# Mutating a minibinder against an oyster SGNH hydrolase-type protein

The target was the SGNH hydrolase-type esterase domain-containing protein from Crassostrea gigas.

Target sequence: MPKIKCLLKVEDPPNFLVLHCGGNNIPGDKGEKSVDLRLKINNTLVSFAKLLPDTVLVWSQILPCQHWRGGVDHEATDMVRKRLNSFVATALIRTGGKYIRYPEIQIDCPHLFAPDGVHLSELGNQFFLYRLQQGLQTFITKPTEKVSPKLGELGPWLCYD

Starting minibinder sequence: RLRFPYRLRRDGDGFRVYDSDGRLLARIESDDPDEAARAIREVIRAQGDDIDDSTIRLAVRLLARLGVEVLLTPNGFVILFLKN

This is the structural model for those sequences.
Amino acid sequence: MPKIKCLLKVEDPPNFLVLHCGGNNIPGDKGEKSVDLRLKINNTLVSFAKLLPDTVLVWSQILPCQHWRGGVDHEATDMVRKRLNSFVATALIRTGGKYIRYPEIQIDCPHLFAPDGVHLSELGNQFFLYRLQQGLQTFITKPTEKVSPKLGELGPWLCYD
Amino acid sequence: RLRFPYRLRRDGDGFRVYDSDGRLLARIESDDPDEAARAIREVIRAQGDDIDDSTIRLAVRLLARLGVEVLLTPNGFVILFLKN
């Protein structure tokens, strides 16, 4: 993180800075390490906001996994993921940031995951890339929007075979 | 030893990999995102670091599709988007 800040000081600031990270850091237990991760992410976002006052910060939803690495309680770990996403999105939106969701990518849609249940399938990758691009385009054209479009606005276009 | 972030940029039909100091580590001459992602991971591993294959694969596809800049971190990626 500090080296990213140094890099941004030397170059022209971006219009958007999208963070898609933290999935590998989600603790298997729900205890104090989950709180520490939220604090660490929040402090990083505050620092970026101060360094880059004209840059729009965007949180990209940490994706679910059907199988979490590290020998953990998978349902509990997914709940930590959901709560982390909600915490970060809420904090960013209050300060002028944005949030990108991936409504099609759900654990009950196994064809969007590779056989290992961790990586996205080719179809899952297509949904991820499309929603990320669509989210950025929405924020460029409609600056008052805080959250990427809901399922159903683009679902029929993405879900046809 | 951690030398994150690594910067990825599109370069013609391939990709360039830079370290956190801006030093060019490699040029990957492949238009296949999966082959390129594997090559990029090996470059990073040669520096003594590692990063999840899924993260690199998504980053390479983002570079190819959207023409953005991507910084790889140990826990994900950062996208730098400059509006024209």

All structures and effects on binding described here were computed with a structure prediction model, so they are plausible estimates and not measurements.

## The binder's fifth strand

The F77S mutation made the modelled interaction far weaker than in the starting design, which was the parent. Binder Phe77, in the fifth strand, had formed a backbone hydrogen bond with target His20 and laid its ring against target His20 and Phe128. With serine there, the binder could no longer be placed on the target with confidence. Serine can make the same backbone bond, so the missing ring was the likely cause.

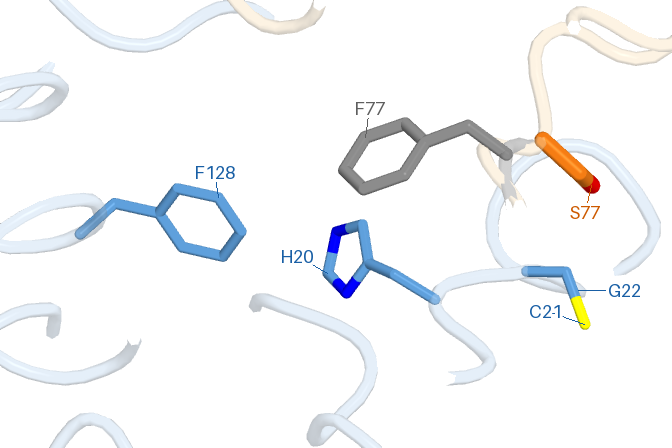
Close-up of F77S, with the old side chain in gray, the new one in orange, and target His20, Cys21, Gly22 and Phe128 in blue. Throughout, dashed lines are the polar contacts of just the one model drawn; only those that persist from model to model count as bonds in the text.

With F77R, the predicted interaction was also far weaker than the parent's, and again no reliable binding arrangement emerged. Arginine is large, but it is flexible and charged, a poor substitute for a phenyl ring beside target His20 and Phe128. Together with serine, it suggested that this site needed a nonpolar, perhaps specifically aromatic, side chain.

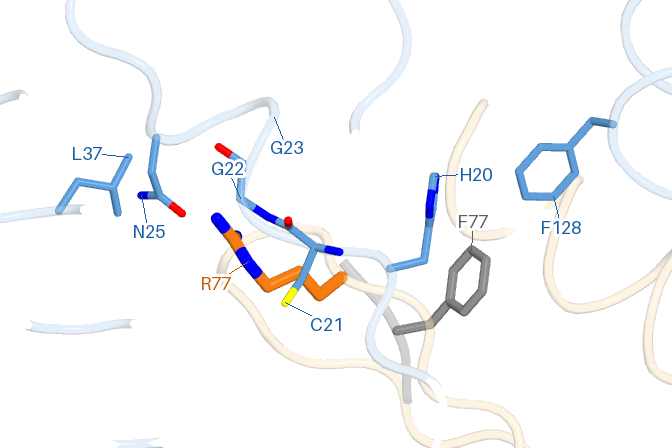
F77R laid onto the parent's pose, with target residues including His20, Asn25, Leu37 and Phe128.

Further along the strand, F81P greatly weakened the modelled interaction. Binder Phe81 had made backbone hydrogen bonds with target Asn15 and Phe16, while its ring rested against target Phe16 and Ile140. The proline variant had no dependable placement on the target. Proline lacks a backbone amide hydrogen and restricts the shape of the chain, so it probably disrupted the strand pairing as well as removing the ring.

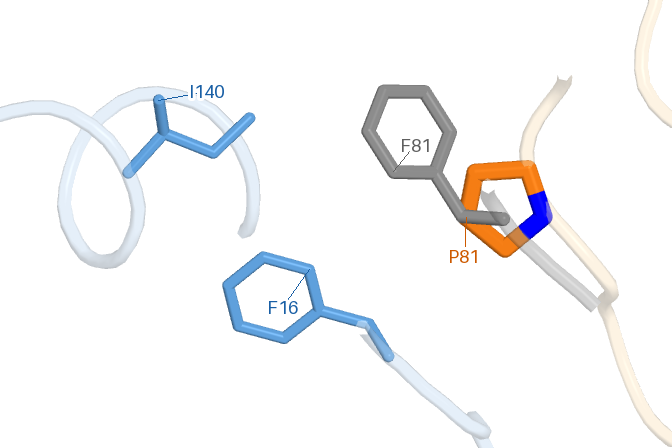
F81P, shown with target Phe16 and Ile140.

The V78L mutation strengthened the modelled interaction. Binder Val78 had touched target Leu17 and Leu19, whereas leucine kept Leu19 and reached Ile4 in a target helix. The extra carbon may have helped span the nonpolar space between the target's strand and helix.

Elsewhere, binder Asp52 gained a contact with target Asn24 and a salt bridge with target Arg69, and binder Leu62 met target Phe128. Binder Leu71 and Leu80 lost their respective contacts with target Ile4 and Leu17, so the effect was not purely local. V78L was carried forward in the new parent.

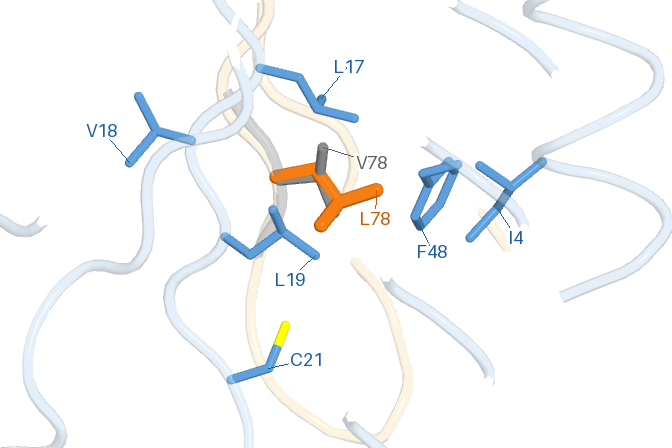
V78L among target Ile4, Leu17, Val18, Leu19, Cys21 and Phe48.

## The second helix and the interface loops

In the binder's second helix, R61K gave a weaker predicted interaction than the V78L parent. Lysine retained the contacts of arginine: a salt bridge with target Glu122 and packing against target Asn125 and Leu129. The only loss lay elsewhere, in the salt bridge from binder Asp52 to target Arg69. The local contacts did not explain the result, but keeping the positive charge was evidently not enough.

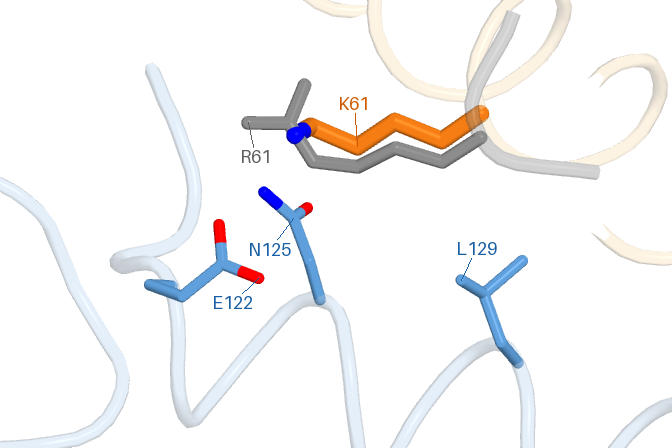
R61K beside target Glu122, Asn125 and Leu129.

The modelled interaction became much weaker with N75R, in the loop leading into the fifth strand. Binder Asn75 had made a backbone hydrogen bond with target Gly22 and another hydrogen bond to target Asn25. Arginine kept neither and only grazed target Cys21, Gly22 and Asn25. Binder Asp52 also lost target Asn24 and Arg69, and binder Arg61 lost target Asn125. A short amide seemed to suit this close approach of the two backbones, where a long charged side chain may not have fitted.

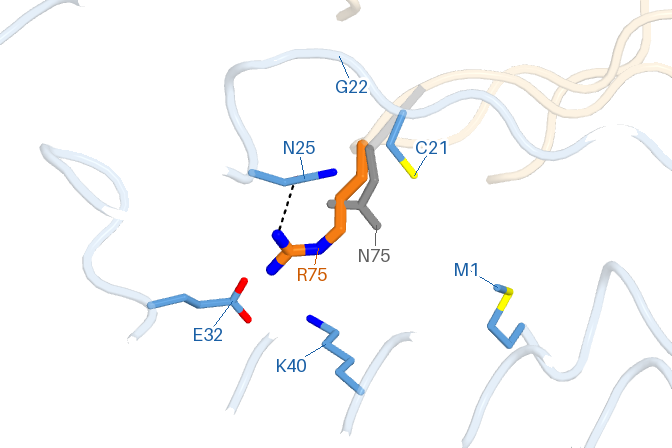
N75R, with surrounding target residues including Cys21, Gly22 and Asn25.

D52N, in the loop before the second helix, weakened the predicted interaction. Binder Asp52 had contacted target Asn24 and formed a salt bridge with target Arg69, but the neutral asparagine made only marginal contact with either. Across the interface, binder Ile79 lost target Leu132, and binder Phe81 and Lys83 both lost target Ile140. The missing charge may have mattered, although these distant losses also pointed to a shift in how the binder sat.

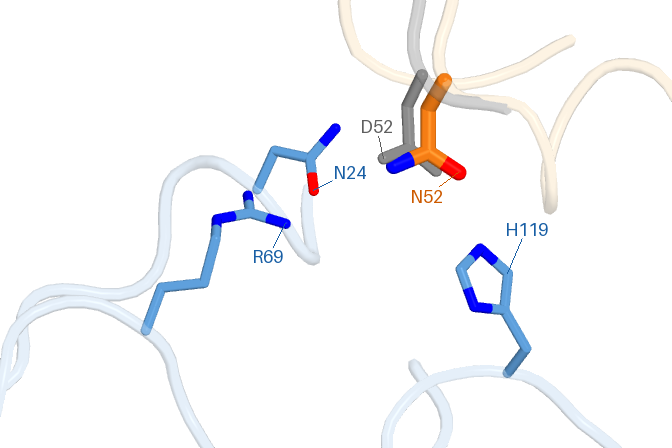
D52N, shown with target Asn24, Arg69 and His119.

The R61N variant had a weaker modelled interaction than the parent. Short, neutral asparagine gave up the salt bridge with target Glu122 and scarcely reached target Asn125 and Leu129. A new contact between binder Pro5 and target Leu7 did not compensate. Since lysine had also fallen short, the position appeared to favor the particular reach and broad charged tip of arginine.

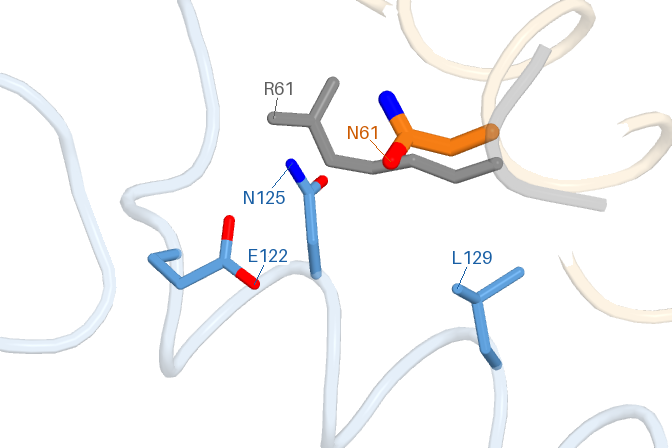
R61N near target Glu122, Asn125 and Leu129.

One helical turn along, R65V reduced the predicted strength of the interaction. Binder Arg65 had only brushed target Leu129, and valine made similarly faint contact with target Gln133. Contacts disappeared elsewhere, including a hydrogen bond from binder Ser20 to target Lys3 and the packing of binder Asp52 and Ile79 against target Asn24 and Leu132, respectively. The local contacts explained little. Valine branches close to the backbone and is generally less suited to helices than arginine, which may have contributed.

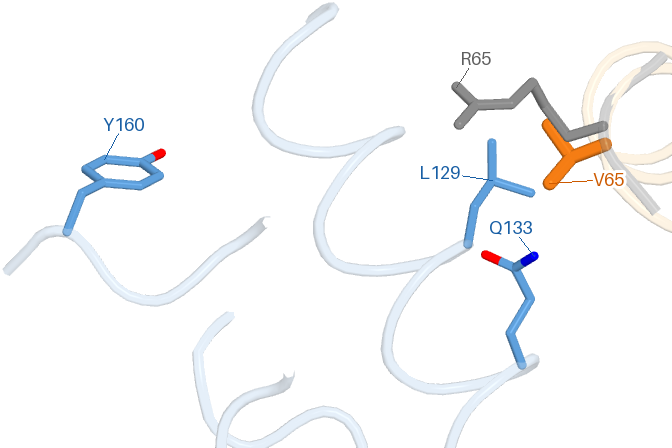
R65V, with target Leu129, Gln133 and Tyr160.

## The strands and the C-terminal tail

With F81S, the modelled interaction got weaker. Serine preserved the backbone hydrogen bonds with target Asn15 and Phe16 but lost the ring's contacts with target Phe16 and Ile140. Among other changes, the salt bridge from binder Arg7 to target Glu11 and the hydrogen bond from binder Ser20 to target Lys3 disappeared. The setback was smaller than proline had caused in the starting design, consistent with position 81 contributing through both its backbone and its side chain.

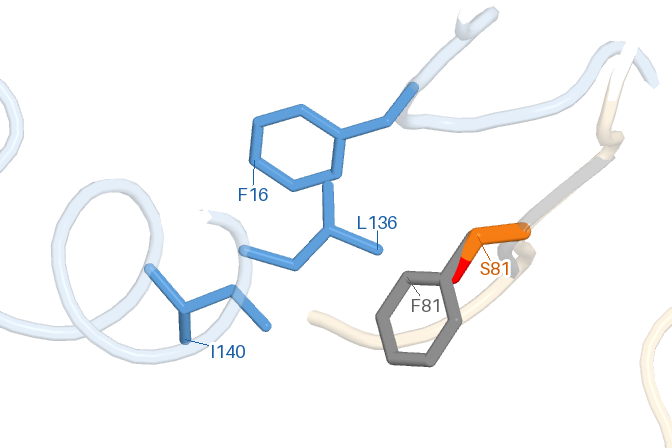
F81S beside target Phe16, Leu136 and Ile140.

At the neighboring position, L80F left the predicted interaction weaker than the parent's. Binder Leu80 had lain against target Leu8 and Pro14. Phenylalanine instead formed a backbone hydrogen bond with target Val18 and contacted target Val18 and Leu132, previously the partners of binder Ile79. Binder Ile79 lost target Leu132, and binder Phe77 lost target Phe128. This suggested that the strand had slipped out of register, perhaps because the ring did not fit the space leucine had occupied.

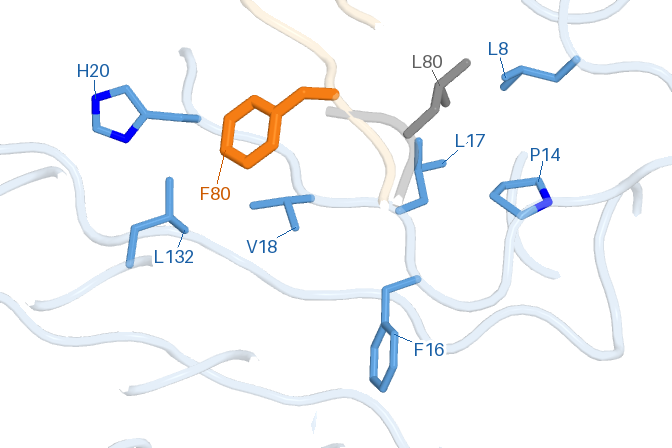
L80F, with target residues including Leu8, Pro14, Val18 and Leu132.

In the binder's first strand, R7A weakened the modelled interaction. Binder Arg7 had rested against target Leu7 and formed a salt bridge with target Glu11, while alanine made no consistent contact. Binder Pro5 picked up target Leu7, but binder Ser20, Asp52 and Arg61 lost links to target Lys3, Asn24 and Asn125, respectively. Arginine probably suited this site by offering both a hydrocarbon stem to the leucine and a positive tip to the glutamate.

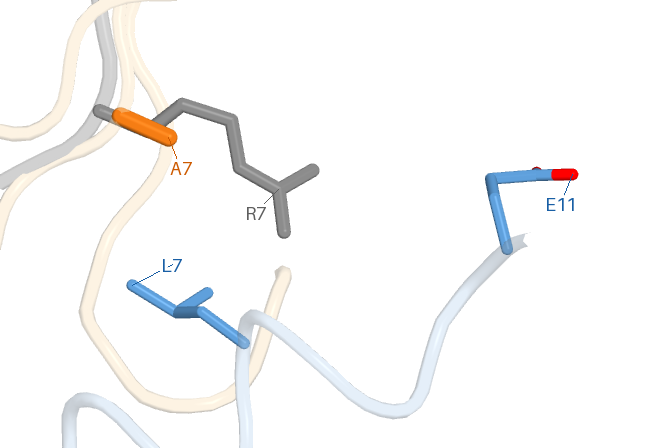
R7A opposite target Leu7 and Glu11.

The L80R mutation produced a weaker computed interaction. Arginine kept the contact with target Leu8, formed a salt bridge with target Glu11 and hydrogen-bonded to the backbone of target Asp12, but gave up target Pro14. The hydrogen bond from binder Ser20 to target Lys3 and the salt bridge from binder Asp52 to target Arg69 were also lost. The new polar bonds may not have repaid the cost of drawing a charge out of water. Both substitutions at position 80 were consistent with a site that favored a medium-sized aliphatic residue.

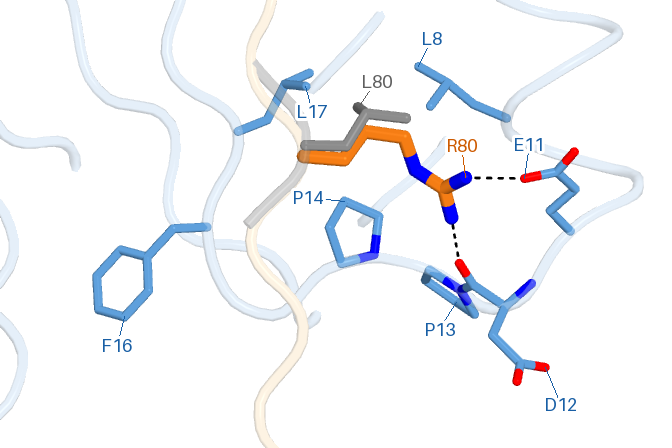
L80R among target residues including Leu8, Glu11, Asp12 and Pro14.

Just past the fifth strand, L82F made the modelled interaction far stronger. Binder Leu82 had only skimmed target Pro13, Pro14 and Asn15, whereas phenylalanine settled against both prolines. Aromatic rings often stack well on proline rings, which offered a likely explanation.

The second helix also gained contacts, from binder Leu58 to target Asn125 and Leu129 and from binder Leu66 to target Leu132. Binder Ser20 lost target Lys3, and binder Asp52 lost target Asn24, so neither link appeared essential. The variant carrying V78L and L82F became the parent.

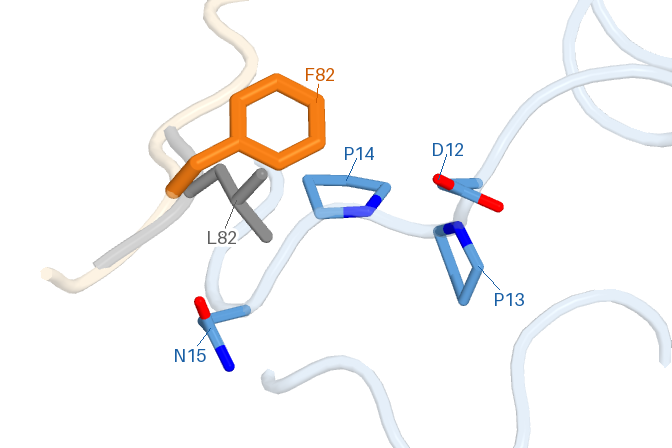
L82F beside target Asp12, Pro13, Pro14 and Asn15.

## Acidic positions on the binder

Against this parent, D52E weakened the predicted interaction. Binder Asp52 by then had only a glancing contact with target His119, and the longer glutamate formed a salt bridge with target Arg69. Binder Ser20 regained contact with target Lys3, but binder Leu66 lost target Leu132 and binder Leu80 lost target Leu17. Both replacements of Asp52 had thus come with a loss of distant nonpolar contacts. The overall seating of the binder may have mattered more than the salt bridge.

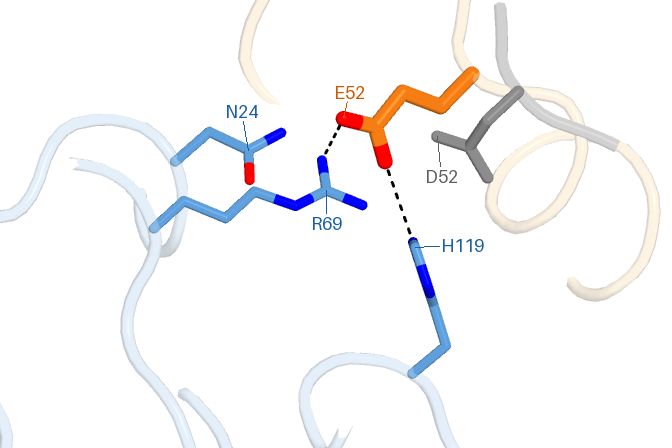
D52E, shown with target Asn24, Arg69 and His119.

With E69V, in the binder's fourth strand, the modelled interaction grew stronger. Binder Glu69 had no persistent target contact in the parent, although in the starting design it had sat close to the like-charged target Glu11. Valine made direct contact with that glutamate. Removing a negative charge near an acidic target residue probably helped, as may valine's preference for strands.

Binder Ser54 also traded its contact with target His119 for hydrogen bonds with target Leu120 and Asn125. The gain came even though binder Asp52 moved near the like-charged target Asp116, and binder Arg61 and Leu66 lost target Leu129 and Leu132, respectively. E69V joined V78L and L82F in the parent.

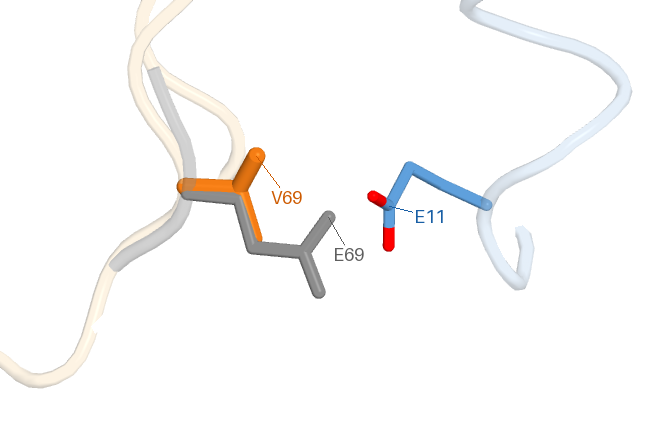
E69V next to target Glu11.

## The middle of the paired strand

I79L left the predicted interaction essentially unchanged. Like binder Ile79, leucine made a backbone hydrogen bond and a side-chain contact with target Val18, and it also reached target Leu132. Binder Asp52 moved away from target Asp116 and hydrogen-bonded to target His119, and binder Arg61 regained target Leu129. Binder Ser54 returned to target His119 at the expense of its bonds with target Leu120 and Asn125. These changes may have offset one another, and the parent kept Ile79.

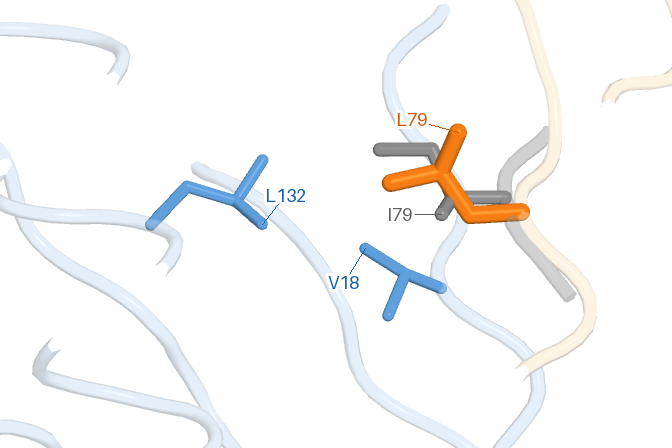
I79L, with target Val18 and Leu132.

## The interface as a whole

The best design overall carried E69V, V78L and L82F. Its modelled interaction was far stronger than that of the starting design, and its interface was predicted with confidence.

Final sequence: RLRFPYRLRRDGDGFRVYDSDGRLLARIESDDPDEAARAIREVIRAQGDDIDDSTIRLAVRLLARLGVVVLLTPNGFLILFFKN

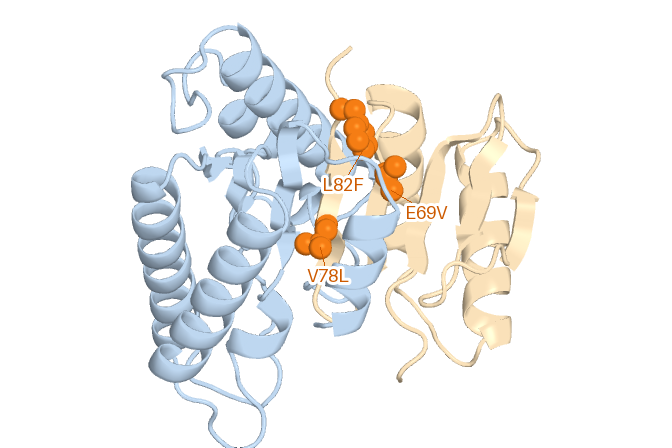
The whole final complex, with the target in pale blue, the binder in pale orange and the side chains that differ from the start as orange spheres.

For this target, the predictions favored a binder strand and adjoining loop whose backbone paired along target Asn15 to Gly22, through binder positions 75, 77, 79 and 81. Aromatic rings were preferred at binder position 77 against target His20 and Phe128, at 81 against target Phe16 and Ile140, and at 82 against target Pro13 and Pro14, the site of the largest predicted gain. Between them, the binder did best with aliphatic side chains: leucine at 78 and 80, and either isoleucine or leucine at 79.

Around this core, the predictions favored a short amide at binder position 75 and arginines at 7 and 61, facing target Glu11 and Glu122. They also preferred aspartate at binder position 52, arginine over valine at 65, and valine over glutamate at 69, near target Glu11. They disfavored proline in the paired strand, polar replacements for its rings, arginine at 75, and a bulkier or charged residue at 80. An added salt bridge, at binder position 52 or 80, gave no predicted benefit when nonpolar contacts were lost along with it.